# Designing a Minibinder Against a J Domain-Containing Protein

The binder covers a mostly helical surface of its target, a J domain-containing protein from Euteleostomi. Aromatic and aliphatic side chains lie here among lysines, arginines and glutamates.

Target sequence: MVDYYEVLGVQRYASPEDIKKAYRKVALKWHPDKNLENKEEAERKFKEVAEAYEVLSNDEKRDIYDQYGSQIHRSGLGGRGKRGI

Starting 68-residue minibinder: PSPAEEPAMFFSLDETRDYIRIIRRIIRDFEEDVANGGPDPEENRAFIRMLKADLANLEEAKRMMEAQ

The two are predicted to dock like this:
């Protein structure tokens, strides 16, 4: 459902280095310590950003995600969707 | 104050366990990048320290949920 490239604020052609820098920046932005008034949302966003990075920073996982990105309906282990089609 | 409010994050126990695995993997990735001479090593070392502190908090939250 959530586009991992949008989560990190990068383009789909972003290099691995660009993805790493973007992850660091966005994770710092949503760190719970910097978002005390919105701690619940910040923690959710921080986890979402980490999940996006885990997928996009691994070449094999990224290739799989890119193959199904417009129809991705699960987040790997926990989010089971109607992918199979 | 409620234990569920403090370290428990807004996740289930299973989600917390999964997130711990993810954060550990990310820490390893950044440590390897620094070790291999990647760019911004000082920024990455500081980020690694922050993630390790976050990991410790997640592990504490996990223990508290397991104790319930």
């Amino acid at each position: 459902m959530v586009d991992y490239y949008e989560v990190l604020g990068v383009q789909r052609y972003a290099s691995p280095e660009d993805i790493k820098k973007a992850y660091r920046k966005v994770a710092l932005k949503w760190h719970p310590d910097k978002n005390l008034e919105n701690k619940e949302e910040a923690e959710r966003k921080f986890k979402e950003v980490a999940e996006a990075y885990e997928v996009l920073s691994n070449d094999e996982k990224r290739d799989i995600y890119d193959q199904y990105g417009s129809q991705i309906h699960r987040s790997g282990l926990g989010g089971r969707g109607k992918r199979g089609i | 104050p409620s234990p569920a409010e403090e370290p428990a994050m807004f996740f289930s126990l299973d989600e917390t366990r999964d997130y711990i695995r993810i954060i550990r993997r990310i820490i390893r990735d950044f440590e390897e990048d620094v070790a291999n001479g990647g760019p911004d090593p000082e920024e990455n070392r500081a980020f690694i320290r922050m993630l390790k502190a976050d990991l410790a908090n997640l592990e504490e939250a996990k223990r508290m949920m397991e104790a319930q």

All structures and outcomes here are computed predictions, not measurements, and real binding may differ. Each mutant is made from and compared with the working design, the best binder so far. Substitutions are always in the binder.

## Mutant 1

We begin in helix 2 with I to Y at position 22 and D to V at position 29. Binder I22 rests on target A50 and E54, while binder D29 forms a salt bridge with target K20 and a hydrogen bond with target Y53.

Carrying both, the binder is predicted to bind far less readily. No reliable bound arrangement emerges, so the new contacts are unknown. Crowding by tyrosine or loss of aspartate's polar bonds could be responsible. We keep the starting design.

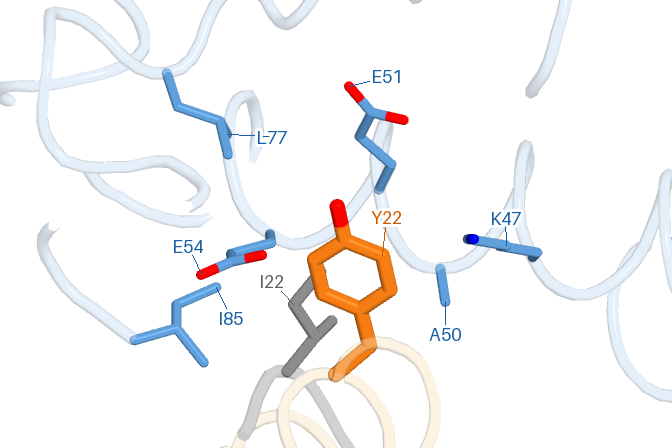
I to Y at position 22 near target K47, A50, E51 and E54, with the old side chain gray, the new one orange and target residues blue. Dashes in these pictures mark polar contacts in a single prediction; some don't hold up in repeat predictions, and the text doesn't count them.

## Mutant 2

The substitution is R to K at position 25, where the helix 2 arginine pairs with target E54 near the like charge of target K61.

Following this change, the binder is expected to bind about as tightly as the working design, which stays. Lysine keeps the salt bridge, suggesting that either positive side chain serves.

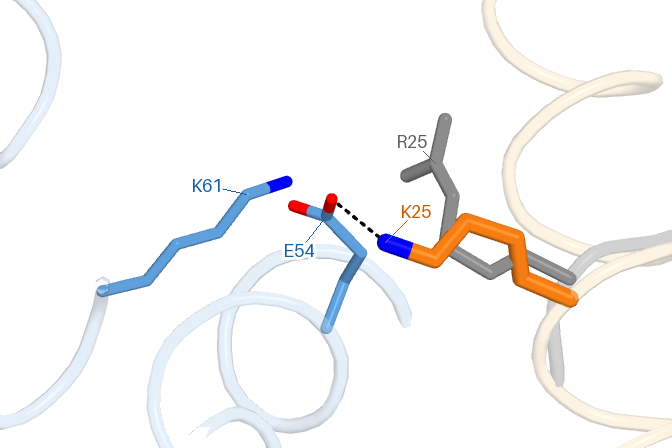
R to K at position 25, beside target E54 and K61.

## Mutant 3

Consider Y to F at position 19, in helix 2. The tyrosine lies against target F46 and K47 and hydrogen-bonds to the latter's backbone.

Once phenylalanine is in the sequence, predicted affinity is far higher, and this becomes the working design. The ring keeps both neighbors and adds target A50, though the hydrogen bond is gone. Perhaps burying the hydroxyl costs more than that bond repays.

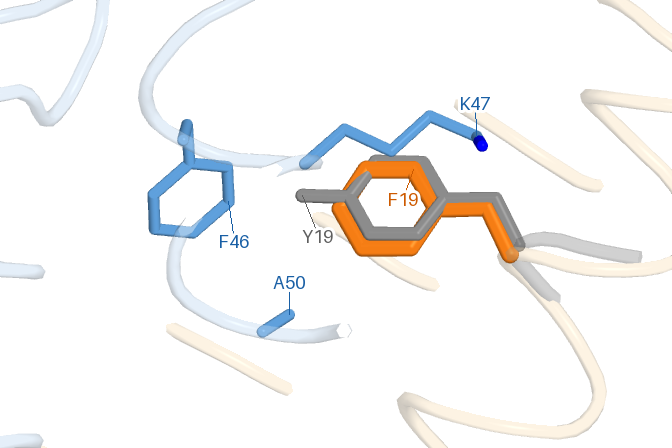
Y to F at position 19, with target F46, K47 and A50.

## Mutant 4

D to E at position 40 lengthens a loop residue that forms a salt bridge with target R24.

With glutamate, the modelled binder binds about as before, so the working design stands. Binder E40 reaches both target K21 and R24, but binder E43 loses its bridge to that arginine. The changes may cancel.

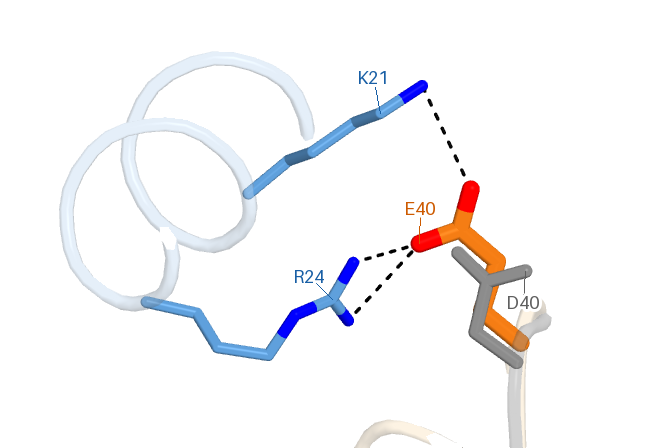
D to E at position 40, with target K21 and R24.

## Mutant 5

I to S at position 26 replaces a helix 2 side chain nestled among target Y23, A50 and Y53.

Following this substitution, the binder is predicted to bind less tightly, and isoleucine stays. Serine touches and hydrogen-bonds to target Y23 alone, while binder R25 and D29 lose their salt bridges. This patch probably needs nonpolar bulk.

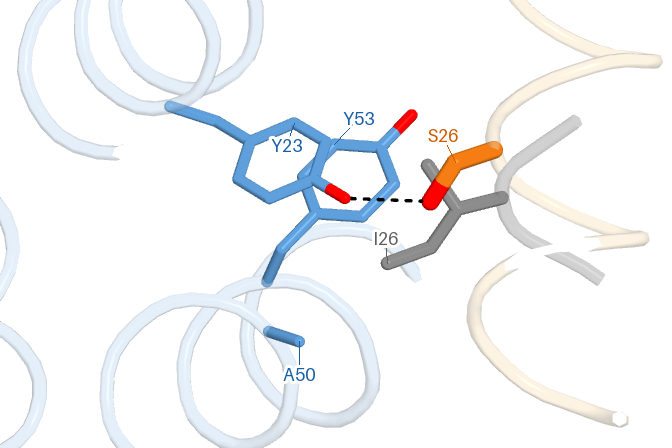
I to S at position 26, with target Y23, A50 and Y53.

## Mutant 6

In helix 3 we have L to M at position 51. The leucine only grazes target Y23 and F46.

Once methionine is in place, computed affinity is lower, so we keep leucine. Methionine grazes the same residues, and the contacts do not explain the loss.

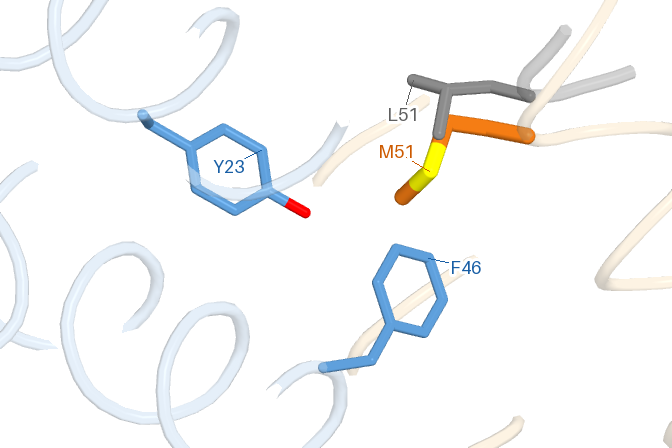
L to M at position 51, near target Y23 and F46.

## Mutant 7

This mutant combines F to L at position 10, in helix 1, with E to F at position 15, in helix 2. Binder F10 leans on target E40, and binder E15 brushes target K47.

So altered, the binder is expected to bind far less readily, and neither change is kept. Binder L10 has no lasting contact. Binder F15 settles on target K47, which binder F11 leaves. The lost ring or competition for that lysine could be the cause.

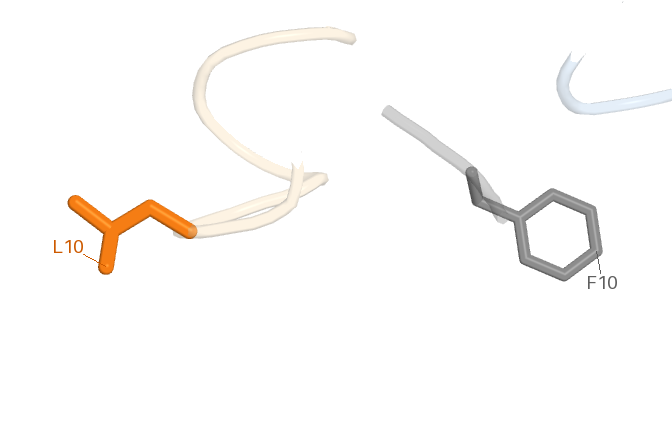
F to L at position 10, with the old binder laid onto the new pose and no target residue close enough to draw.

## Mutant 8

P to L at position 7 changes a helix 1 residue with no consistent target contact.

Following this substitution, predicted binding is tighter, and leucine joins the working design. It packs against target E43. Binder E6 also gains a salt bridge with target K39, and binder F10 and F11 engage target R44. The whole segment appears to seat better.

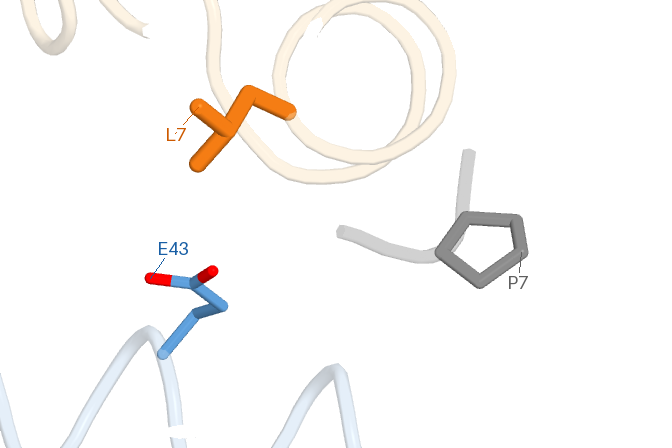
P to L at position 7 beside target E43, with the old binder laid onto the new pose.

## Mutant 9

Now take E to G at position 43, where the helix 3 glutamate pairs with target R24.

Once glycine is in the sequence, predicted affinity is essentially unchanged, and we retain glutamate. Glycine hardly reaches target R24, but binder F30 now rests against it. The bridge seems dispensable, perhaps because the arginine has other partners.

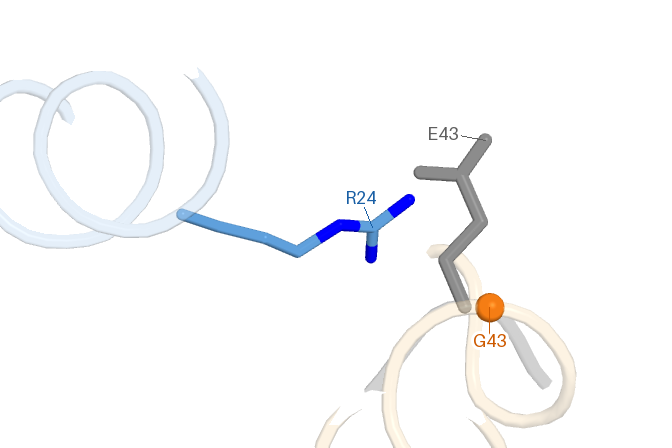
E to G at position 43, beside target R24.

## Mutant 10

F to V at position 11 alters a loop residue lying across target E43, R44 and K47.

Bearing valine, the binder is predicted to bind less readily, so phenylalanine stays. Valine makes no stable contact, and binder L7 and F10 lose packing too. The ring likely anchors this region on the hydrocarbon portions of those charged side chains.

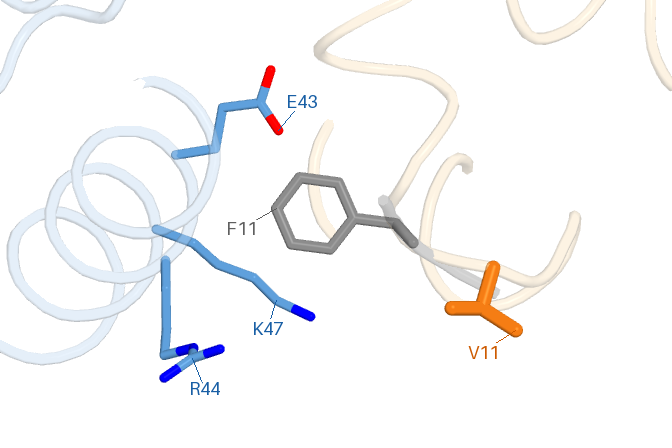
F to V at position 11, with target E43, R44 and K47.

## Mutant 11

Here F to K at position 10 accompanies L to D at position 51. Binder F10 covers target K39, E40 and E43 and makes a backbone hydrogen bond with target R44. Binder L51 skims target Y23 and F46.

Following both substitutions, the binder is expected to bind far less tightly, and we discard them. Lysine only brushes target K39 and E43, and aspartate scarcely meets target Y23. Lost ring packing and a charge near aromatic residues may both contribute.

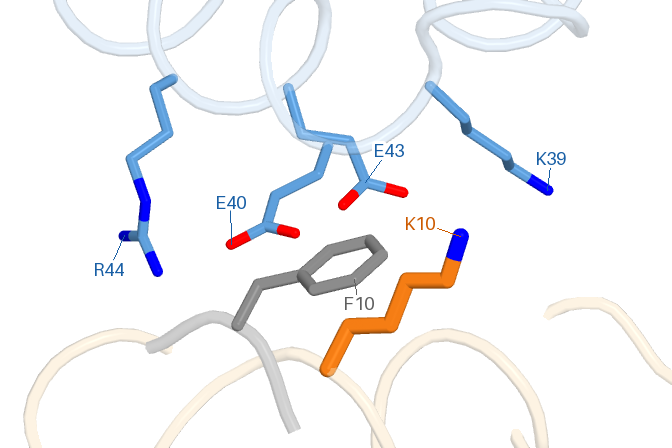
F to K at position 10, with target K39, E40, E43 and R44.

## Mutant 12

R to Y at position 21 replaces a helix 2 arginine that pairs with target E54 near target K61.

Once tyrosine is present, computed affinity is about the same, and the working design stands. Tyrosine has no regular target partner, suggesting that this bridge adds little overall.

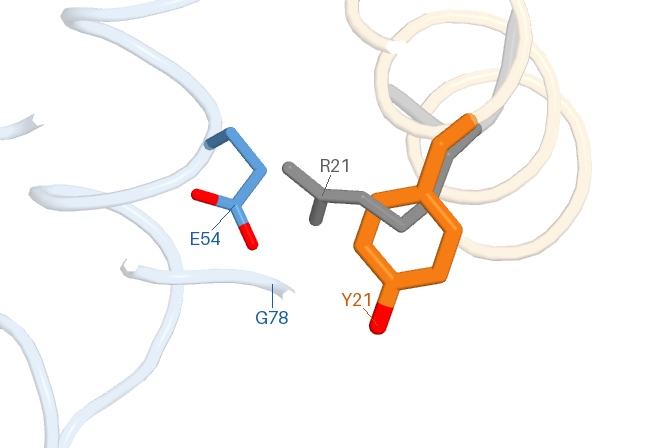
R to Y at position 21, with target E54 and G78.

## Mutant 13

The substitution is F to L at position 19, whose ring currently contacts target F46 and K47.

With leucine, the binder is predicted to bind much as before, and phenylalanine is retained. Leucine touches only target K47, which binder E15 now also packs against. An aromatic ring appears optional here.

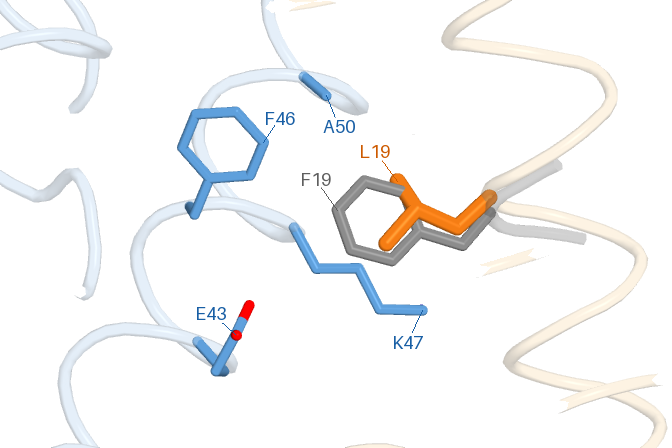
F to L at position 19, with target E43, F46, K47 and A50.

## Mutant 14

D to S at position 33, in helix 2, comes with D to E at position 40. The aspartates form salt bridges with target K20 and R24, respectively.

Following these changes, modelled binding is about as tight as before, and neither is adopted. Serine barely reaches target K20. The new glutamate touches target K21 and bridges to target R24, while binder E43 loses its bridge. The charge at position 33 may be dispensable, unless the second change compensates.

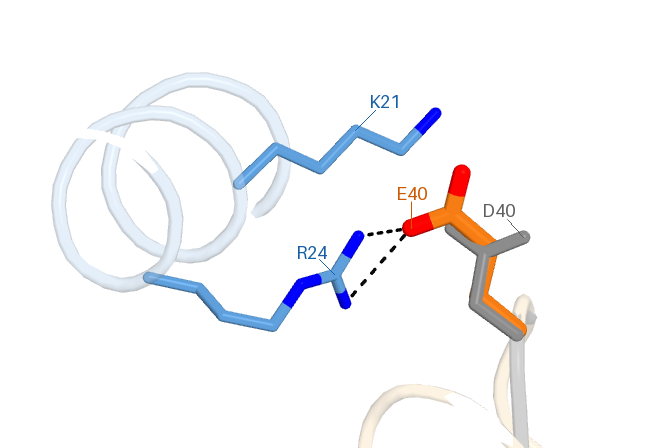
D to E at position 40, beside target K21 and R24.

## Mutant 15

This mutant pairs D to R at position 18 with D to Y at position 54. Binder D18, in helix 2, bridges to target K47 near the like charge of target E51. Binder D54, in helix 3, touches target H31 and F46, hydrogen-bonding to the histidine.

Once both are in the sequence, predicted affinity is higher, and both enter the working design. Arginine pairs with target E51, though it sits near target K47. Tyrosine spreads over target P32, E43 and F46 and hydrogen-bonds to that glutamate. The new charge pairing, the broader packing or both could explain the gain.

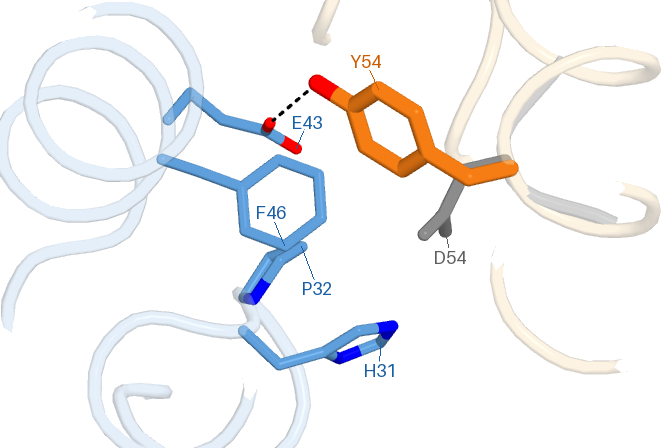
D to Y at position 54, with target H31, P32, E43 and F46.

## Mutant 16

Helix 3 receives N to G at position 44 and Y to S at position 54. The asparagine hydrogen-bonds to target R24, and the tyrosine covers target P32, E43 and F46.

Carrying this pair, the binder is expected to bind less readily, so neither is kept. Glycine loses touch with the target, serine only grazes target F46, and binder D40 loses its bridge to target R24. Either truncation could matter, and glycine may also loosen the helix.

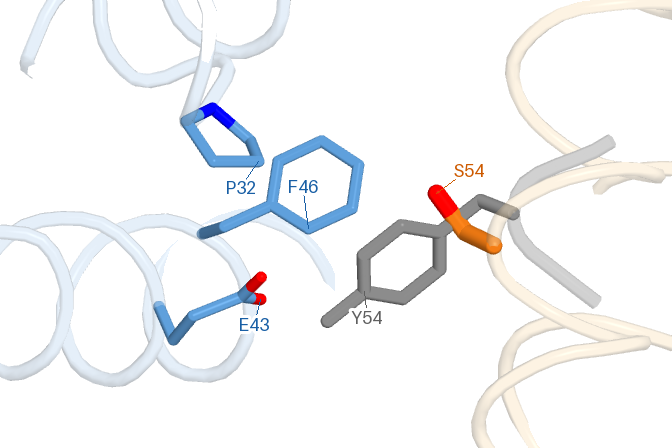
Y to S at position 54, with target P32, E43 and F46.

## Mutant 17

F to L at position 19 returns in the updated working design, where the ring touches target F46, K47 and A50.

Following this substitution, the binder is predicted to bind about as tightly, and phenylalanine stays. Leucine again contacts only target K47, joined by binder E15. Nonpolar character seems to matter more than the ring itself.

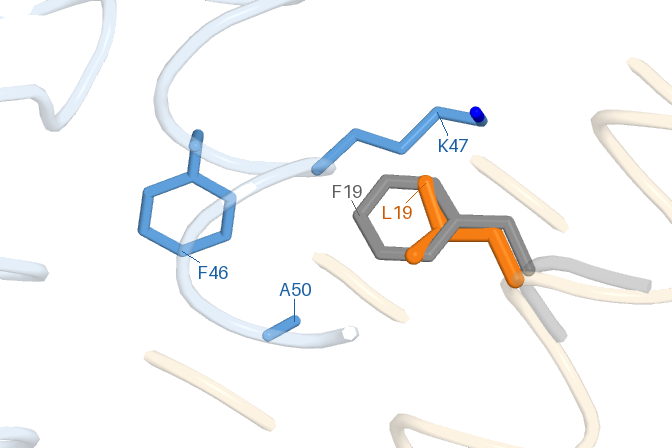
F to L at position 19, with target F46, K47 and A50.

## What the Target Wants from a Binder

The best design is mutant 15: PSPAEELAMFFSLDETRRFIRIIRRIIRDFEEDVANGGPDPEENRAFIRMLKAYLANLEEAKRMMEAQ

It carries P to L at position 7, D to R at position 18, Y to F at position 19 and D to Y at position 54. Its interface is modelled with confidence, and its predicted binding is far better than the starting design's.

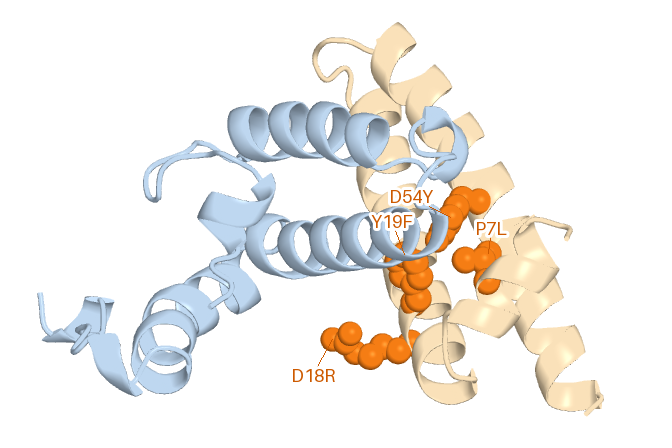
The final complex, with the target pale blue, the binder pale orange and side chains that differ from the start as orange spheres.

The predictions favor nonpolar side chains across this surface. Binder position 19 suits phenylalanine or leucine against target K47, and position 26 suits isoleucine among target Y23, A50 and Y53. Binder L7, F10 and F11 cover the long charged side chains from target K39 to K47, although position 10 changes only in double mutants. Binder R18 and Y54 are favored as a pair. Binder F30 and F47 also lie against target Y23 and R24, but remain untested.

Individual salt bridges look more negotiable: position 25 accepts lysine, and binder positions 21 and 43 can each give up theirs with little predicted effect. The predictions argue against tyrosine at position 19, small side chains at positions 11 and 26, and the replacements tried for binder L51, despite its faint contact. They also disfavor combining tyrosine at position 22 with valine at position 29, or trimming positions 44 and 54 together.